An arginine in a short loop between two strands marks this site on a plasmid stabilization protein from Pseudomonadota. Around it lie helices and loops bearing more arginines, mixed with acidic, aromatic and aliphatic side chains.

Target sequence: MSAVHWTDEALACLEELHAHIGSVDPAAAARMIERLLARTRQLPDHPLSGRTVPDYRRADLRELLERPYRIIYRVSPGQIEIITIKHYRQRLPHQPEALARSTDAN

The binder is an antibody Fv with a heavy chain (HC) and a light chain (LC).

Starting design: VH: EVQLVQSGAEVKKPGESLKISCKGSGYTFTDVYIGWVRQMPGKGLEWMGDINPQSGSTYYSEKFKVQVTISADKSISTAYLQWSSLKASDTAMYYCARFLVRSYDENDYWGQGTLVTVSS VL: DIVMTQTPLSLSVTPGQPASISCRSSQSSEGFLYYDEYHWYLQKPGQSPQLLIYEVSERAEGVPDRFSGSGSGTDFTLKISRVEAEDVGVYYCMQEYFPYFTFGQGTKVEIK

Predicted complex (target, then binder):
Amino acid sequence: MSAVHWTDEALACLEELHAHIGSVDPAAAARMIERLLARTRQLPDHPLSGRTVPDYRRADLRELLERPYRIIYRVSPGQIEIITIKHYRQRLPHQPEALARSTDAN
Amino acid sequence: EVQLVQSGAEVKKPGESLKISCKGSGYTFTDVYIGWVRQMPGKGLEWMGDINPQSGSTYYSEKFKVQVTISADKSISTAYLQWSSLKASDTAMYYCARFLVRSYDENDYWGQGTLVTVSS
Amino acid sequence: DIVMTQTPLSLSVTPGQPASISCRSSQSSEGFLYYDEYHWYLQKPGQSPQLLIYEVSERAEGVPDRFSGSGSGTDFTLKISRVEAEDVGVYYCMQEYFPYFTFGQGTKVEIK
């Protein structure tokens, strides 16, 4: 079993989703957050179950889909890191090192 | 190479049950939601709901949420739309669809449609 | 409760002439991790629907450049710069607003 860690970026994405969706439909916001969290529960037992992110050529960068979001994670020995959550329409950065840079300065 | 193939046309009587199918191929079936769309004779398109085939989690249009059940069997890459008791007003063409996902797809994928006729 | 209203509901066009179809949504969405999610579909006679335009203005694979989409907020337009015989069918706008998808009522386009 692999340990799952959420980056500060990934947690901030969850907070942002809750706030934005919840301003219009609080029940839909709660369901979306619950489904995103539940979607990652397969990973401790099946760390390679997500497909490789097609935008990169990295076997350790993987994703799970939960409409309309992509849950991007990294796999290393005994560890899973949830890096970020992106909308299907968002462009990914050219370099994967930029995936968890939501707090970048102005 | 992505294909959605639906089960054949059905002729039914009011009160009967029915389960129609949509088999996906050419992609990892559990990665992407499958939706169902109704088109009544001579009418427009109506989204009915969809399913995450991995988890079985569903969303329904409010209009349809008590009228139909959407399910999936991921072991055979198949989604289902089912009625417990058909009405004449259920006569329609039913499509399954896999809507475009940026980074994955360059288009939508739709099934060929299943005509359901409900008459005495 | 999203309602998508298309105008006109029917359109008869001389070949080679332009056509324009408008769509209005009762609900708009914008913000971080939200996007304008408006799409256009064509259903040719006897066929399944096909995607023409996604995300307001992006042409799907294989769609000729005579088709263009534009709009913002709640008002969206599909334009055909020169209608051809193969463009006959019913055009639908569709809004994706989580968790729902909502189609407009359709615009029938005919030649003549």

Numbering runs sequentially along each chain rather than by an antibody scheme, and residues without an HC or LC label belong to the target. Every structure and outcome here comes from a computed prediction, with no affinity measured. Each mutant is made from, and compared with, the best design so far, called the template.

## Mutant 1: LC 35 and LC 99

Problem: The starting design has no reliably modelled position on the target. What happens with phenylalanine in place of LC Tyr35, in CDR-L1, and valine in place of LC Pro99, in CDR-L3?

Solution: The mutant ranks higher and becomes the template. LC Phe35 rests against target His87 and Gln90, and the backbone of LC Val99 hydrogen-bonds to Arg67. Removing proline may let the loop adopt a more suitable shape, but this comparison cannot separate the two edits.

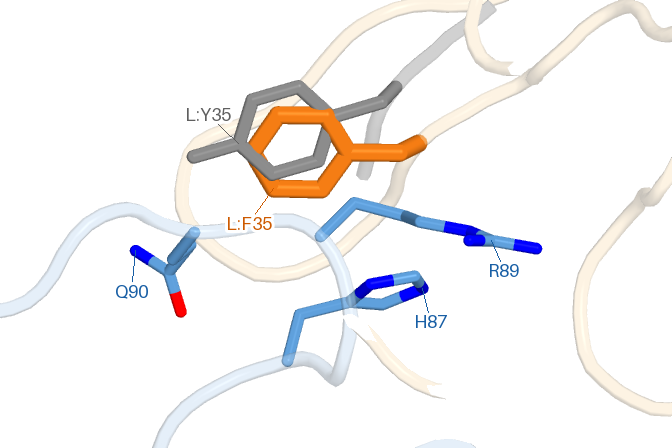
Phenylalanine (orange) in place of LC Tyr35 (gray), with target His87, Arg89 and Gln90 in blue. Here and below, any dashes link polar atoms that lie close in one sampled model; a bond that most other predictions lack is treated as absent in the text.

## Mutant 2: LC 97

Problem: LC Tyr97, in CDR-L3, only grazes Val24. How does serine in its place fare?

Solution: It ranks lower, so the template stands. The serine makes no lasting contact and the binder shifts. HC Asp50 loses its salt bridge to Arg67, and HC Tyr33 moves from Arg67 to Arg35. The large ring may support the binder's loop arrangement despite touching so little of the target.

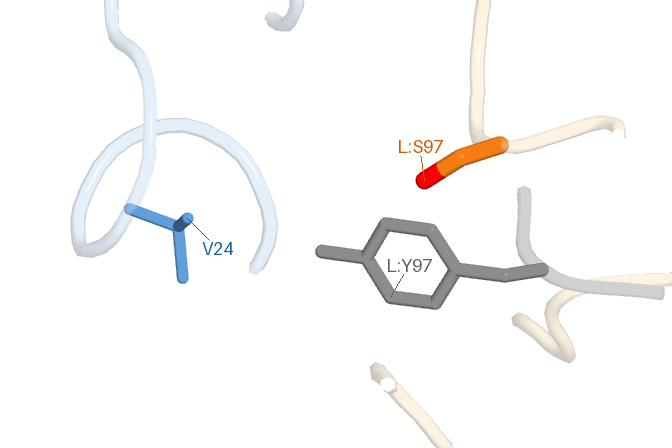
Serine in place of LC Tyr97, with target Val24.

## Mutant 3: LC 32

Problem: In CDR-L1, LC Phe32 lies against Glu16, and its backbone hydrogen-bonds to Gln90. What does isoleucine in its place do?

Solution: The ranking is about level, and the template is kept. Isoleucine still meets Glu16 but lacks the bond to Gln90. Elsewhere, HC Asp31 gains a salt bridge to Arg51, while contacts with Glu66, Tyr69 and Ile21 are lost. These changes may roughly cancel.

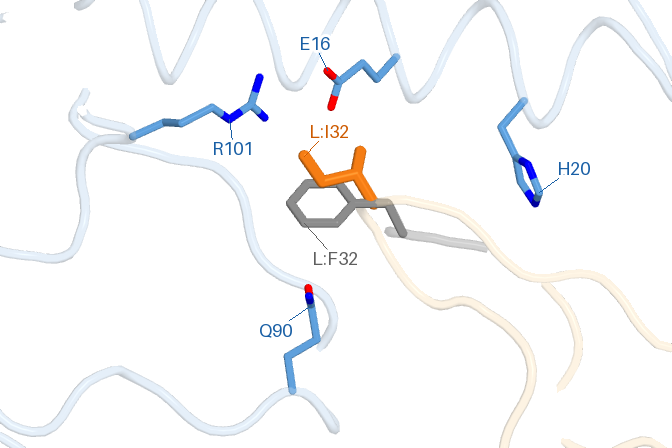
Isoleucine in place of LC Phe32, with target Glu16, His20, Gln90 and Arg101.

## Mutant 4: HC 50

Problem: HC Asp50, in CDR-H2, forms a salt bridge with Arg67. What follows from asparagine in its place?

Solution: This edit is expected to hurt badly and is dropped. The binder no longer has a dependable placement. Asparagine is nearly the same size as aspartate but neutral, which suggests that the negative charge facing Arg67 matters.

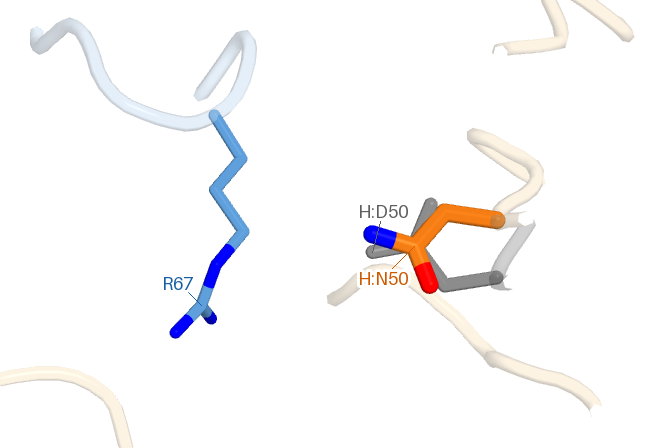
Asparagine in place of HC Asp50, with target Arg67.

## Mutant 5: HC 59

Problem: HC Tyr59, in CDR-H2, lies along the helix residue Arg35 and hydrogen-bonds to it. How does glycine in its place compare?

Solution: The mutant ranks far lower, with no convincing complex, and tyrosine stays. Glycine removes both ring and hydroxyl and makes the backbone more flexible, any of which could contribute.

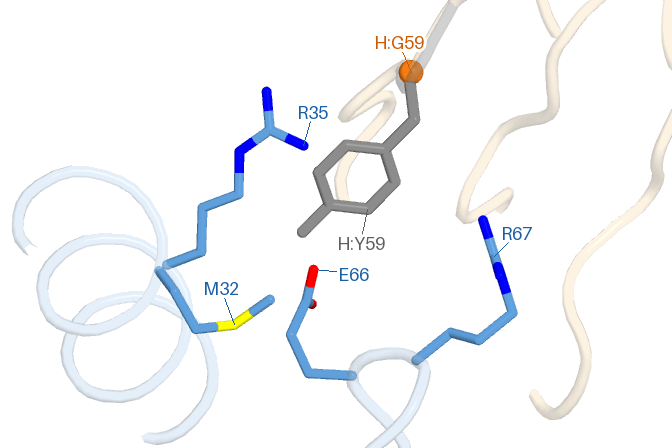
Glycine in place of HC Tyr59, laid onto the template's pose, with target Met32, Arg35, Glu66 and Arg67.

## Mutant 6: LC 99

Problem: LC Val99 reaches Arg67 through a backbone hydrogen bond. What is the effect of tryptophan in its place?

Solution: Tryptophan ranks far lower and is not kept. The binder's position becomes uncertain. The bulky indole may crowd the interface or distort the backbone that meets Arg67.

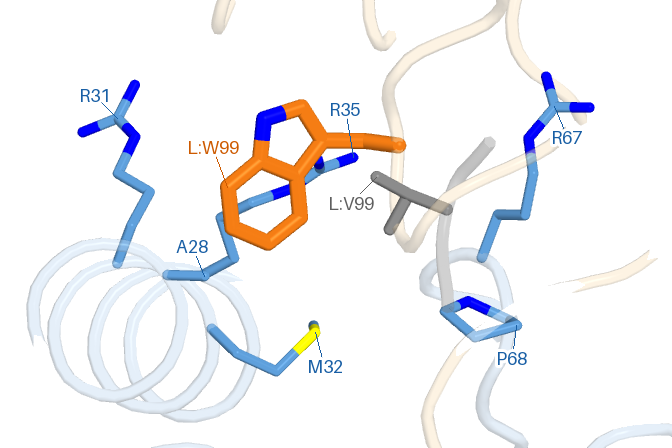
Tryptophan in place of LC Val99, with target Ala28, Arg31, Met32, Arg35, Arg67 and Pro68.

## Mutant 7: HC 59

Problem: HC Tyr59 offers Arg35 both packing and a hydrogen bond. What happens with valine in place of this tyrosine?

Solution: Valine is expected to hurt greatly, leaving the template unchanged. No trustworthy arrangement emerges. A short, branched hydrophobic group apparently cannot supply the reach, flat face or polar tip of tyrosine.

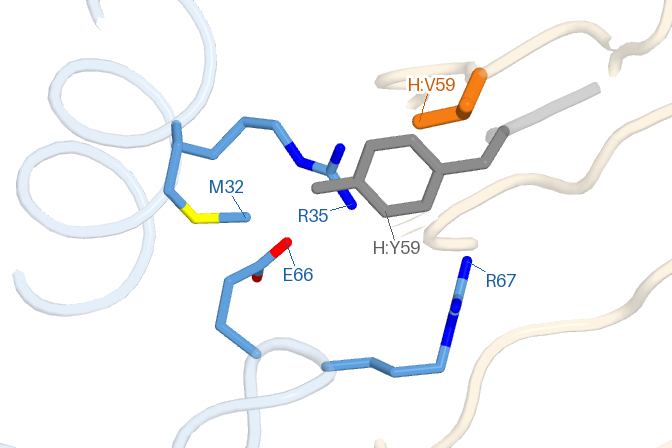
Valine in place of HC Tyr59, with target Met32, Arg35, Glu66 and Arg67.

## Mutant 8: HC 50 and LC 55

Problem: HC Asp50 pairs with Arg67, while LC Glu55, in CDR-L2, packs against Arg89 and forms a salt bridge with it. What comes of glutamate in place of HC Asp50 together with arginine in place of LC Glu55?

Solution: The pair ranks far lower, and neither edit is carried forward. The complex cannot be modelled with confidence. Glutamate keeps the charge but may be too long, and the new arginine may repel Arg89. Either edit, or both, could be responsible.

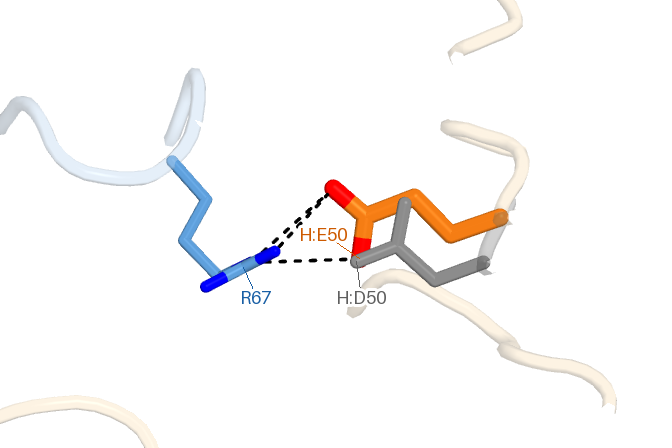
Glutamate in place of HC Asp50, with target Arg67.

## Mutant 9: HC 101

Problem: HC Val101, in CDR-H3, sits against the loop residue Tyr88. Where does isoleucine in its place rank?

Solution: It ranks higher and enters the template. Isoleucine keeps the Tyr88 contact, and HC Asp31 gains a salt bridge to Arg51. The extra carbon plausibly fills the space beside the ring better while preserving valine's branched shape.

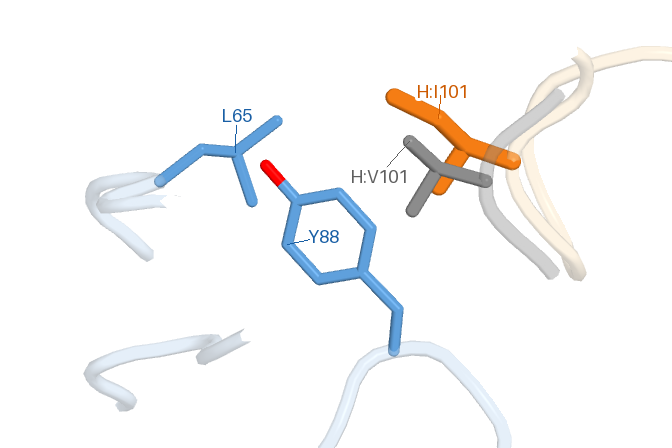
Isoleucine in place of HC Val101, with target Leu65 and Tyr88.

## Mutant 10: LC 99

Problem: The backbone of LC Val99 still hydrogen-bonds to Arg67. How does methionine in place of this valine fare?

Solution: Methionine is expected to hurt severely, so valine remains. The binder finds no clear placement. With proline and tryptophan also lacking one, the position seems to prefer a compact side chain on a backbone free of proline's constraint.

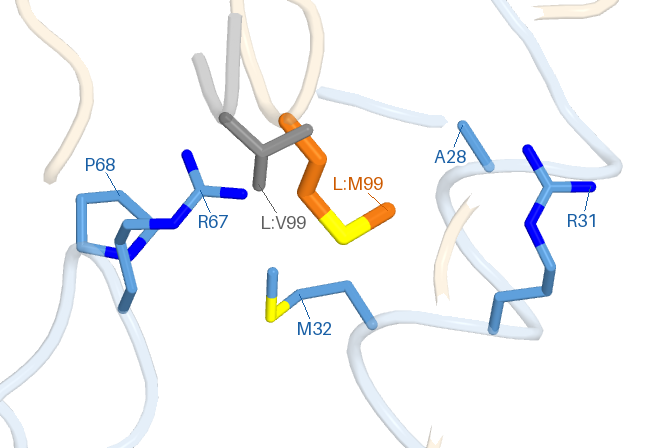
Methionine in place of LC Val99, with target Ala28, Arg31, Met32, Arg67 and Pro68.

## Mutant 11: LC 35

Problem: LC Phe35 touches His87 and Gln90. What happens with tyrosine, the starting residue, in its place?

Solution: The edit is expected to help, and this mutant becomes the template. Tyrosine touches the same residues, while LC Leu33 loses contact with Lys86, so the contacts do not explain the gain. The result hints that LC Val99 was the useful edit in mutant 1, although the template has changed since then.

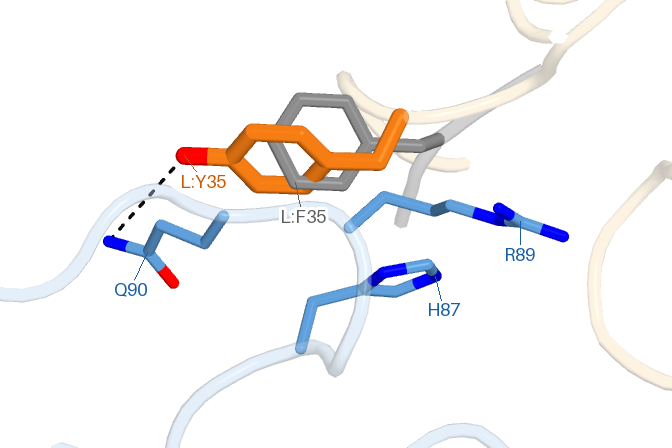
Tyrosine in place of LC Phe35, with target His87, Arg89 and Gln90.

## Mutant 12: LC 98

Problem: LC Phe98, in CDR-L3, covers the hydrophobic helix residues Ile21 and Met32. What does tryptophan in its place do?

Solution: It ranks lower and is set aside. Tryptophan keeps those contacts, adds Ala28 and Pro68, and hydrogen-bonds to Tyr69. The heavy chain gains hydrogen bonds to Glu66 but loses others to Arg39 and the Arg67 backbone. The larger ring may win its local contacts at the expense of the overall fit.

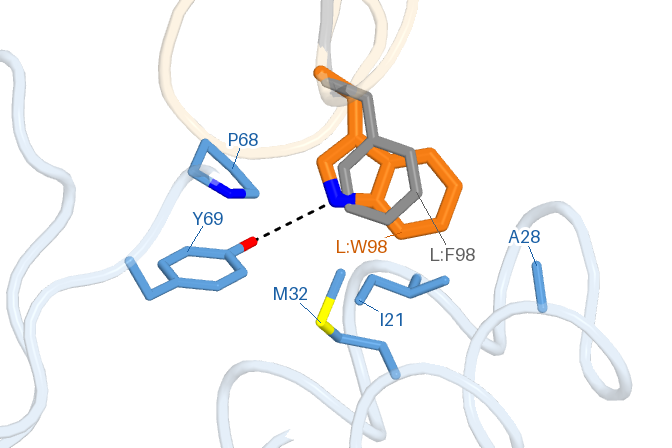
Tryptophan in place of LC Phe98, with target Ile21, Ala28, Met32, Pro68 and Tyr69.

## Mutant 13: HC 104

Problem: HC Tyr104, in CDR-H3, packs against Arg51 and Glu63 and hydrogen-bonds to the latter. How does arginine in its place compare?

Solution: This mutant ranks far lower, and the template holds. Arginine finds no stable partner, and hydrogen bonds from HC Ser103 to Asp55 and from LC Glu96 to Tyr88 disappear. Repulsion from Arg51 and loss of the ring probably outweigh any attraction to Glu63.

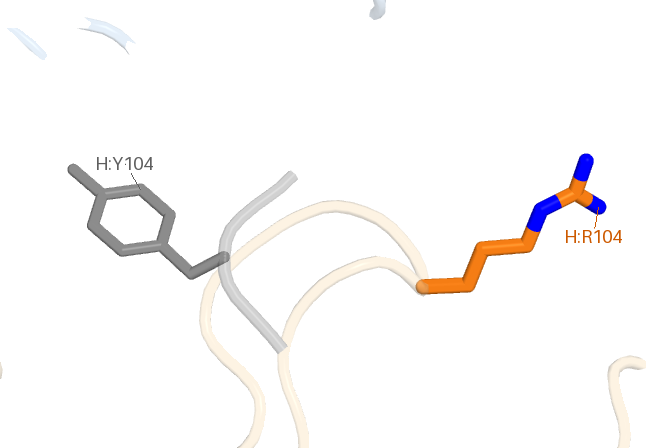
Arginine in place of HC Tyr104, with the old binder laid onto the new pose and no target residue close enough to draw.

## Mutant 14: HC 59

Problem: HC Tyr59 now lies against Arg35 and Arg67 and hydrogen-bonds to the Arg67 backbone. What results from arginine in its place?

Solution: The edit is expected to hurt a great deal and is discarded. No reliable complex is predicted. A positive charge probably sits poorly between two arginines, and the glycine and valine results suggest that losing tyrosine is costly in itself.

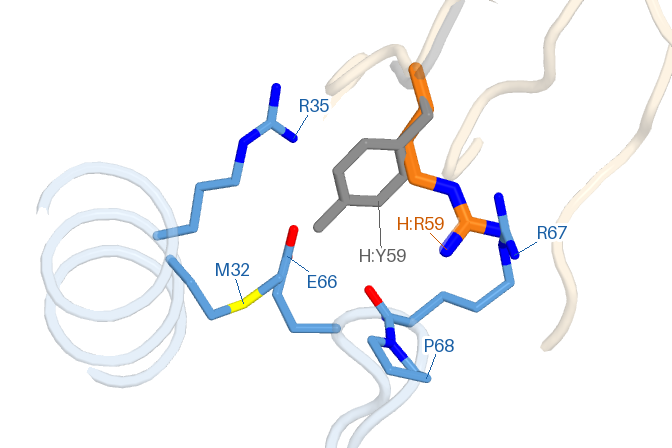
Arginine in place of HC Tyr59, laid onto the template's pose, with target Met32, Arg35, Glu66, Arg67 and Pro68.

## Mutant 15: HC 29

Problem: HC Phe29, in CDR-H1, has no consistent contact with the target. What is the effect of serine in its place?

Solution: Serine ranks higher and joins the template. It makes no regular contact either, but nearby HC Asp31 trades its packing against Arg51 for a salt bridge to Arg39, packing against Leu65 and a hydrogen bond to the Leu65 backbone. Removing the ring may let the loop settle differently.

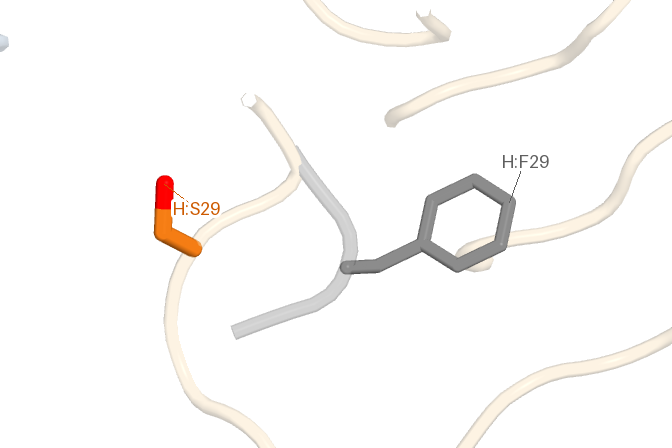
Serine in place of HC Phe29, with the old binder laid onto the new pose and no target residue near enough to show.

## Mutant 16: LC 35

Problem: LC Tyr35 now rests against His87 and Arg89. How does aspartate in its place fare?

Solution: Aspartate is expected to help and is carried forward. It only brushes His20 and His87. Elsewhere, HC Ser103 gains a hydrogen bond to Arg70 and LC Val99 packs against Arg67, while LC Tyr34 loses contact with His20. A ring seems unnecessary here. Tyrosine outranks phenylalanine and aspartate outranks tyrosine, so polarity may suit this arginine-rich surface.

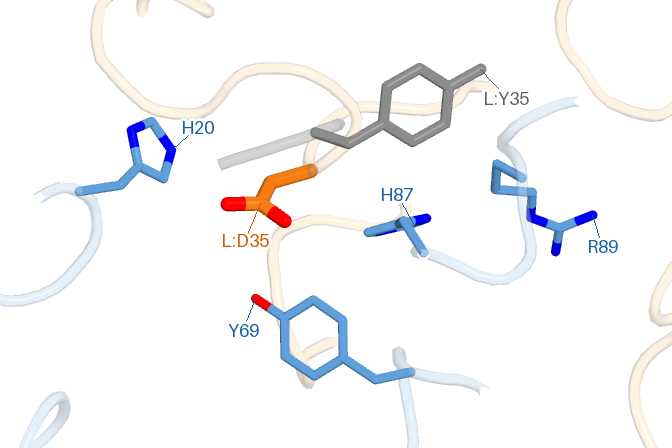
Aspartate in place of LC Tyr35, with target His20, Tyr69, His87 and Arg89.

## The resulting design

Mutant 16 is the best overall, ranking far higher than the start, with a confidently predicted interface. It carries serine in place of HC Phe29, isoleucine in place of HC Val101, aspartate in place of LC Tyr35 and valine in place of LC Pro99.

Final design: VH: EVQLVQSGAEVKKPGESLKISCKGSGYTSTDVYIGWVRQMPGKGLEWMGDINPQSGSTYYSEKFKVQVTISADKSISTAYLQWSSLKASDTAMYYCARFLIRSYDENDYWGQGTLVTVSS VL: DIVMTQTPLSLSVTPGQPASISCRSSQSSEGFLYDDEYHWYLQKPGQSPQLLIYEVSERAEGVPDRFSGSGSGTDFTLKISRVEAEDVGVYYCMQEYFVYFTFGQGTKVEIK

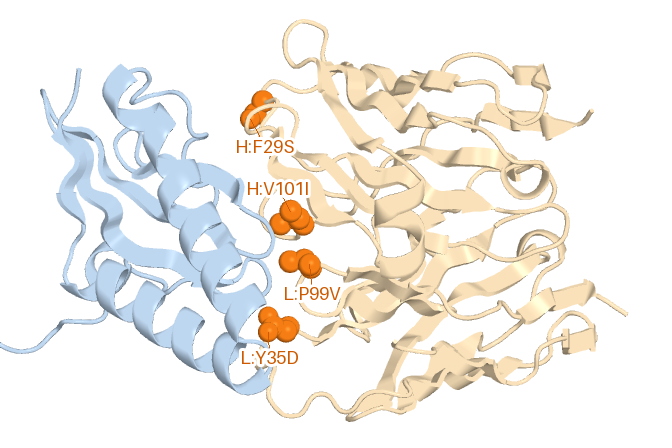
The whole final complex, with the target pale blue, the binder pale orange and side chains that differ from the start as orange spheres.

## What this target wants

The predictions favor a binder that meets the target's arginines with acids and aromatic rings. Arg67 is central: it pairs with HC Asp50 and is surrounded by HC Tyr33, HC Tyr59, LC Val99 and LC Phe101. Arg89 pairs with LC Glu55 and LC Glu96, and Arg39 with HC Asp31.

They also favor tyrosine at HC 59 and HC 104, isoleucine at HC 101 against Tyr88, phenylalanine at LC 98 against Ile21 and Met32, and compact valine at LC 99. Positions with little direct contact count too, with serine preferred at HC 29, aspartate at LC 35 and tyrosine at LC 97.

The predictions argue against neutralizing HC Asp50, shrinking HC Tyr59 or LC Tyr97, enlarging LC Phe98 or LC Val99, and introducing arginine opposite the target's own arginines.